Nanobody side-chain swaps against a DUF433 protein

The target is a bacterial DUF433 domain-containing protein.

Target sequence: MTAELVDAIPLSRDAHGVYRIGGNRVTLDLVVRAFNRGATPEEIAQDFPSLQLPDIYQVIGYYLKHGTELAEYFDRRNREEQQMLEAHREEWSPRGLRERLLARRPNR

Starting nanobody, with both chains numbered sequentially: QVQLVESGGGSVQAGGSLRLSCAASGTFKIINAMGWFRQAPGKEREGVAALLLWNGSPYYADSVKGRFTVSLDNAKNTVYLQMNSLKPEDTALYYCAAIKLDAYDPFDPDDYDYWGQGTQVTVSA

All structures and effects here are computed, and none was measured by experiment.

Round 1 makes the swap A103P in CDR3, and predicted binding is about unchanged. Alanine grazes the target's M84, while proline, in a shifted pose, grazes its E81. Neither side chain grips much. The starting design remains the template, the best design so far, on which each round builds.

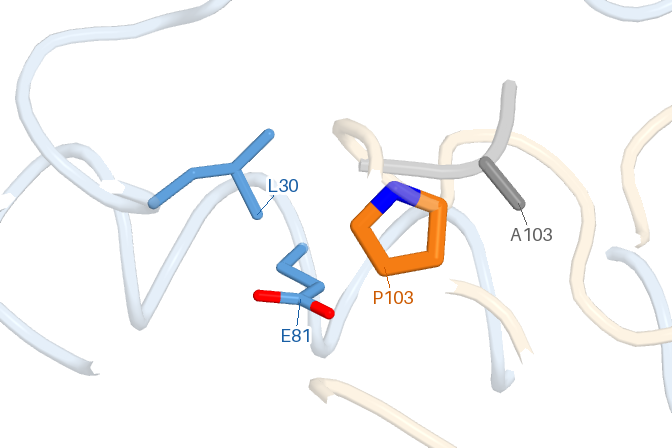
A103P near target L30 and E81, with the old side chain gray, the new one orange and target residues blue. These views use one predicted model apiece and draw its polar contacts as dashes; the discussion ignores those that don't recur across predictions.

Round 2 pairs F107I with D108E in CDR3, giving a poorer predicted binder. F107 lies against the target's L85, H88, R89 and W92, whereas D108 has no steady partner. Losing the broad aromatic ring is a plausible cause, but the variant cannot be placed reliably and the swaps come together. Both are dropped.

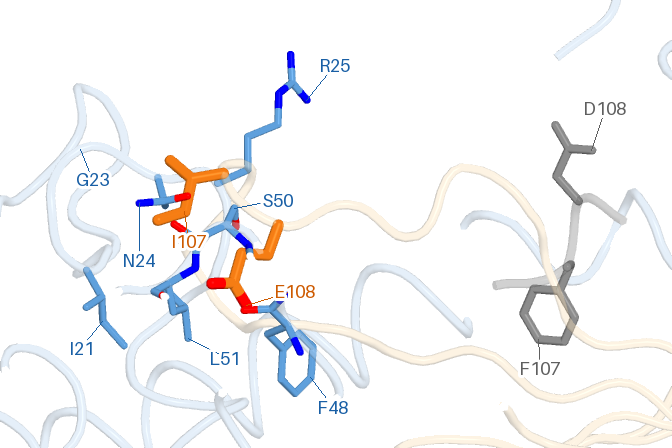
F107I and D108E overlaid on the earlier pose, with target residues including R25 and F48.

Round 3 tries L101Y in CDR3, which is about as likely to bind as the template, by the model. Tyrosine keeps leucine's contacts with the target's L30 and F48 and also reaches R25. Elsewhere, binder K29 loses its salt bridge to target E43 and binder D102 its hydrogen bond to target T27, perhaps offsetting the gain. Leucine stays.

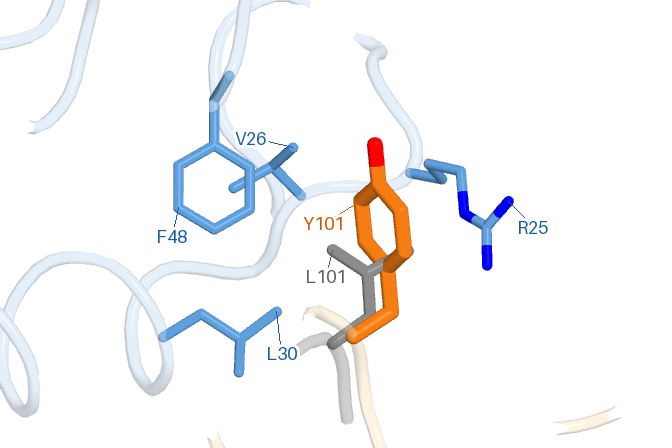
L101Y beside target R25, V26, L30 and F48.

Round 4 puts L53R into CDR2, and the result is a poorer predicted binder. Leucine only brushes the target's R37, and the variant finds no dependable pose. A positive charge beside that arginine may be unwelcome, though this is an inference. The swap is discarded.

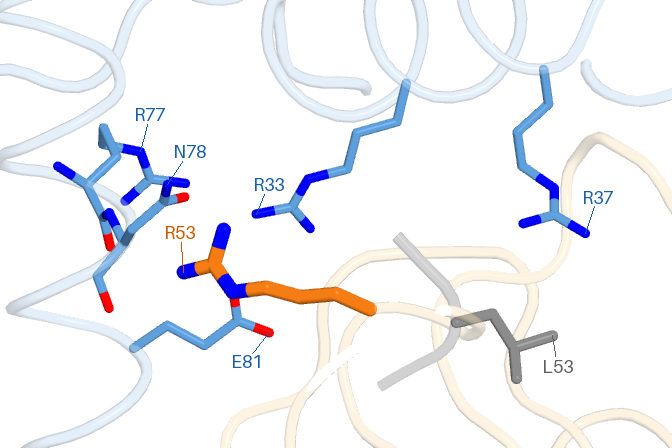
L53R overlaid on the earlier pose, near target R33, R37 and E81.

With N55D in CDR2, round 5 is less likely to bind, by the model. Asparagine makes just a glancing contact with the target's Q82, and the aspartate version has no trustworthy placement. The contacts do not explain this result, and the template is unchanged.

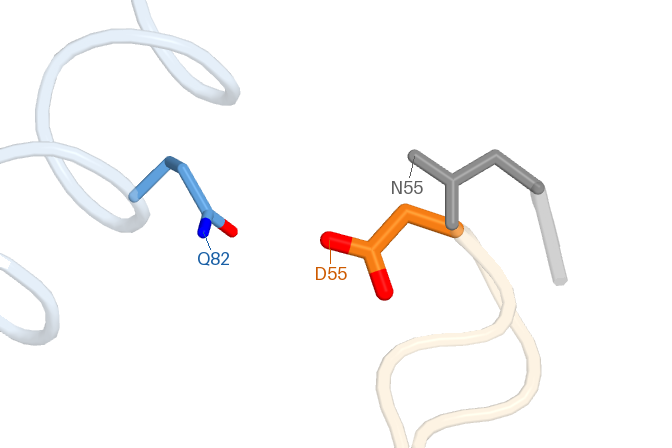
N55D near target Q82.

Round 6 combines L101F and P106L in CDR3 to give a better predicted binder. Phenylalanine adds the target's R25 to the existing L30 and F48 contacts, and leucine takes over proline's place against target L85. The pose shifts: binder F28 gains a backbone hydrogen bond to target R37, and binder Y104 engages target M84 and H88, although some contacts are lost, including the K29 salt bridge. Both new side chains suit these largely greasy patches, but tyrosine also reaches R25 without benefit, and neither swap can be credited alone. The pair enters the template.

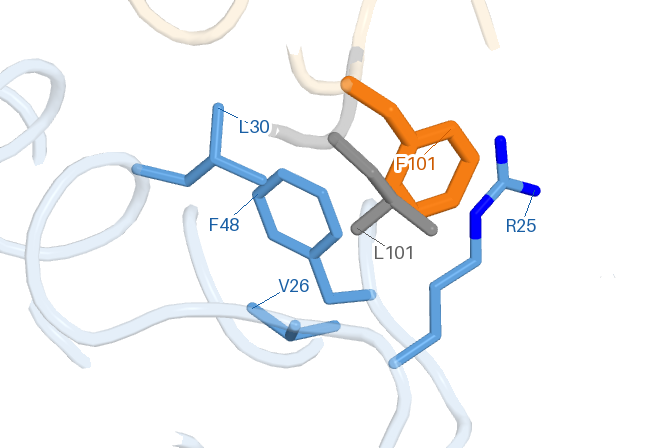
L101F beside target R25, V26, L30 and F48.

In round 7, N32R in CDR1 and D105M in CDR3 make a poorer predicted binder. N32 touches the target's L30 and hydrogen-bonds to its R33. Arginine instead forms a salt bridge with target E81 while bringing like charge close to R33. Methionine keeps aspartate's contact with target H88 but gives up a salt bridge to R98. Either change in charge could be responsible, and neither is kept.

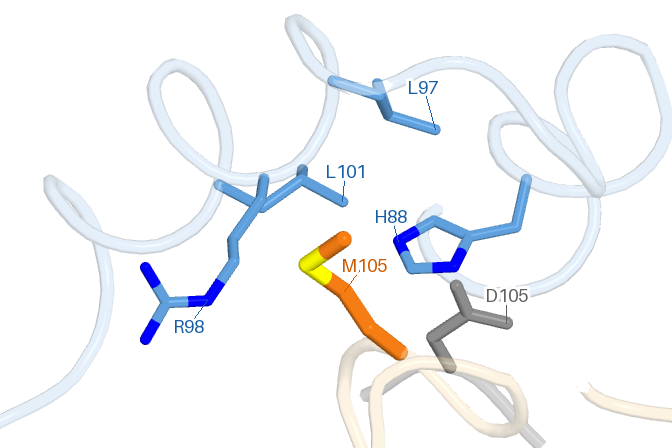
D105M near target H88, L97, R98 and L101.

Round 8 introduces T27P in CDR1, and the nanobody is more likely to bind, by the model. Threonine touches the target's E43 and D47 and hydrogen-bonds to D47, while proline simply rests on D47. The contacts therefore do not account for the gain. Proline restricts the backbone, so it may hold the loop in a useful shape. It joins the template.

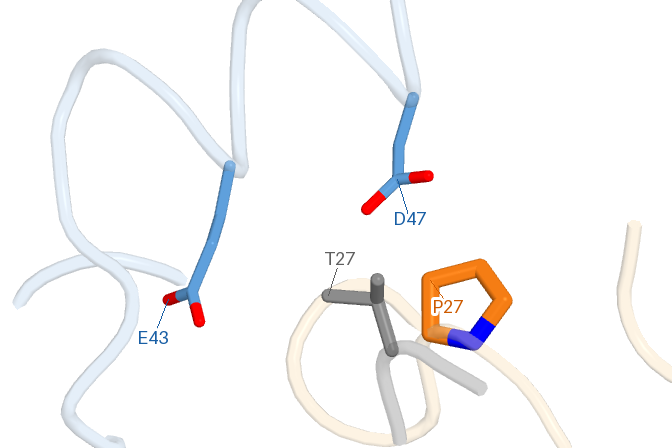
T27P beside target E43 and D47.

Round 9, I31Y in CDR1, yields a poorer predicted binder. Both residues hydrogen-bond to the target's R37 through the backbone, so the ring adds no contact of its own. Binder K100 now touches target D47, but P27 comes off D47 and I30 off target F48, suggesting that the bulkier residue unsettles the loop. Isoleucine is retained.

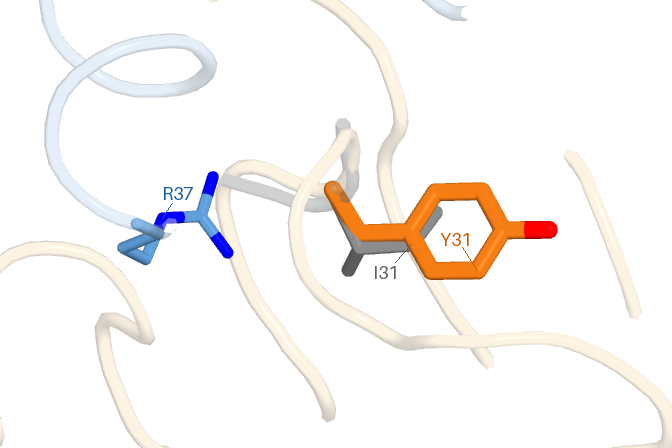
I31Y beside target R37.

Round 10 swaps D108N in CDR3 and is less likely to bind, by the model. Aspartate has a salt bridge to the target's R98, and neutral asparagine holds no steady contact. A new bridge from binder D113 to target R108 apparently does not compensate. Negative charge seems useful near this arginine-rich stretch, and D108 stays.

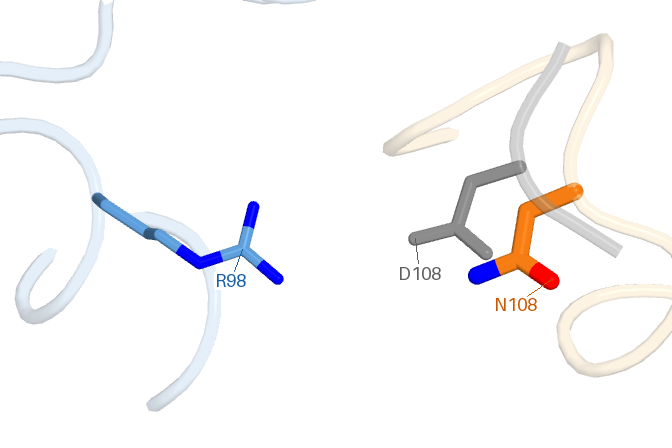
D108N near target R98.

For round 11 the swaps are L106V and D108P in CDR3, producing a poorer predicted binder. The shorter valine loses leucine's hold on target L85. Proline trades the bridge to target R98 for contact with R100, and the pose moves. New contacts appear, including binder F107 on L85, but lost reach, lost charge or an altered loop could each outweigh them. Both swaps are left behind.

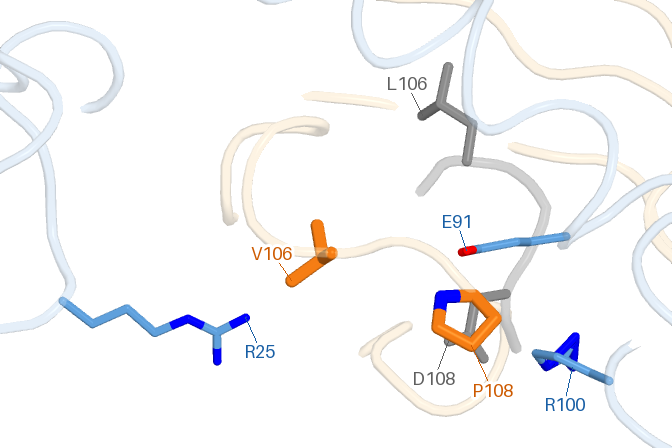
D108P and L106V, with the old binder overlaid on the new pose, near target R25, E91 and R100.

D105T in CDR3, round 12, is a poorer predicted binder than the template. Aspartate here only skims the target's L85, whereas threonine sits against the target's L101, and binder D102 and F107 gain contacts too. Those gains leave the outcome unexplained, though this swap, like D105M, removes a negative charge. The template keeps aspartate.

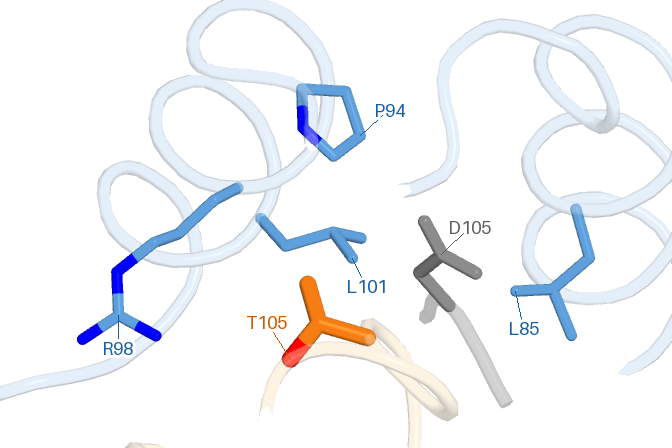
D105T among target L85, P94, R98 and L101.

Round 13 brings Y59M in CDR2 together with Y104V in CDR3, leaving the design less likely to bind, by the model. Methionine preserves the contact with target L85 and adds R89. Y104 spans the target's M84 and L101, but valine reaches only M84. The smaller side chain may be the cost, although it is not tested alone. Both tyrosines stay.

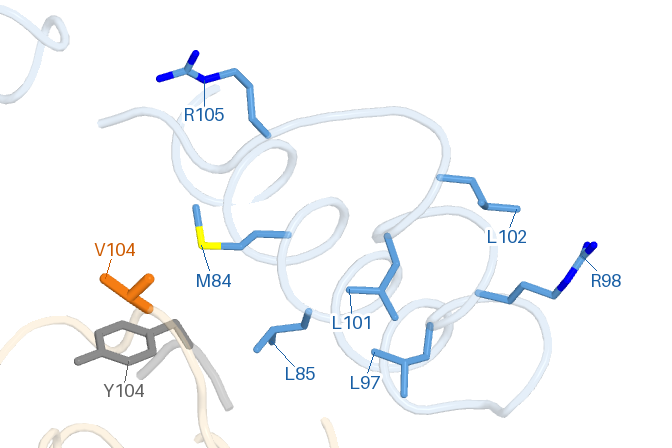
Y104V with target residues including M84, L85 and L101.

Round 14 makes K100E and Y104W in CDR3, and this is a far poorer predicted binder. K100 hydrogen-bonds to the backbone of target D47 and lies on F48, while Y104 covers target M84 and L101. The variant has no reliable pose. Glutamate cannot donate that hydrogen bond and would put negative charge near D47, and tryptophan may be too large, but their effects cannot be separated. Neither carries forward.

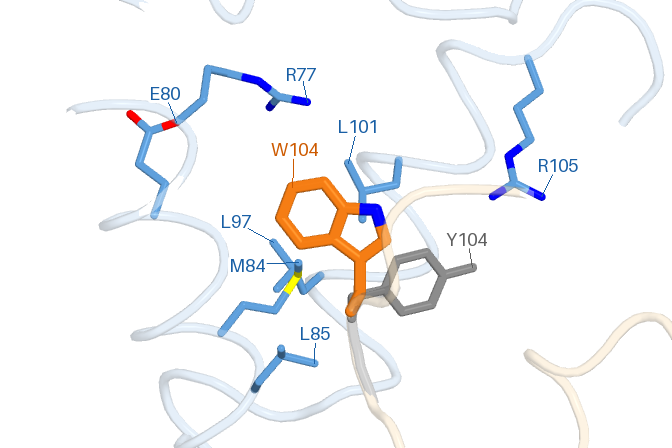
Y104W overlaid on the earlier pose, with target residues including M84, L85 and L101.

Round 15 couples D102E with A103P in CDR3, and the design is more likely to bind, by the model. Glutamate keeps aspartate's salt bridge to target R77. It also reaches the target's T27 and L30 and hydrogen-bonds to T27, despite coming near the negative D29. Proline packs against target E81 and L85, which alanine hardly touches. A103P alone changes little on the starting design, so the gain may depend on glutamate, the combination or the intervening swaps. Both go into the template.

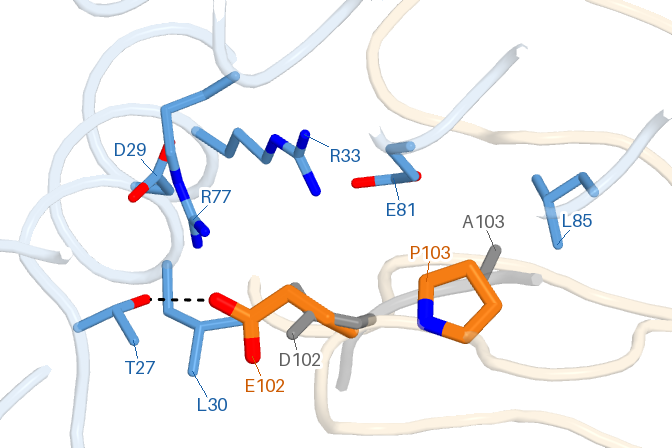
D102E and A103P among target T27, D29, L30, R77, E81 and L85.

Round 16 tests D108E alone, with about the same predicted binding. Aspartate now bridges to the target's R100, while glutamate has no steady partner, and binder D111 loses its bridge to target R105. Alongside D108N, this suggests that charge matters more here than any particular salt bridge, though the templates differ. Aspartate is kept.

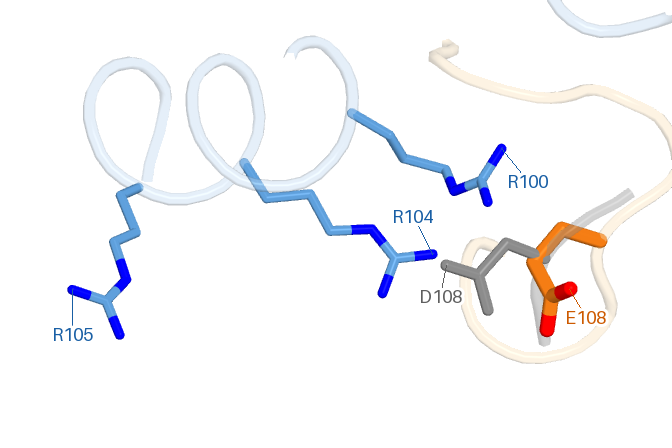
D108E near target R100, R104 and R105.

The best design overall comes from round 15 and carries T27P, L101F, D102E, A103P and P106L. It is a far better predicted binder than the start, with moderate confidence in the modelled interface.

Final sequence: QVQLVESGGGSVQAGGSLRLSCAASGPFKIINAMGWFRQAPGKEREGVAALLLWNGSPYYADSVKGRFTVSLDNAKNTVYLQMNSLKPEDTALYYCAAIKFEPYDLFDPDDYDYWGQGTQVTVSA

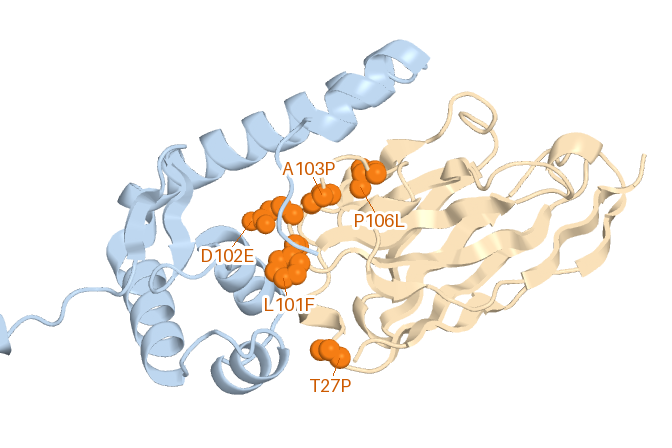
The final complex, with the target pale blue, the binder pale orange and the side chains changed from the start as orange spheres.

The predictions favor a binder that covers two hydrophobic patches on this target. Binder I30, K100 and the aromatic F101 cover the one around target L30 and F48. Binder L52, Y59, P103, Y104 and L106 cover the helix bearing target M84 and L85. In CDR1, proline is favored at 27, with backbone hydrogen bonds from neighboring residues to target R37. Charge appears best matched locally: K100 beside target D47, E102 facing target R77, and acidic residues at binder 105, 108, 111 and 113 facing the target's C-terminal arginines.

The predictions argue against neutralizing binder 105 or 108, placing arginine at 53 or aspartate at 55, and putting tyrosine at 31. More tentatively, since these swaps come only in pairs, they disfavor arginine at 32, reversing the charge at 100, and shrinking the side chains at 104, 106 or 107.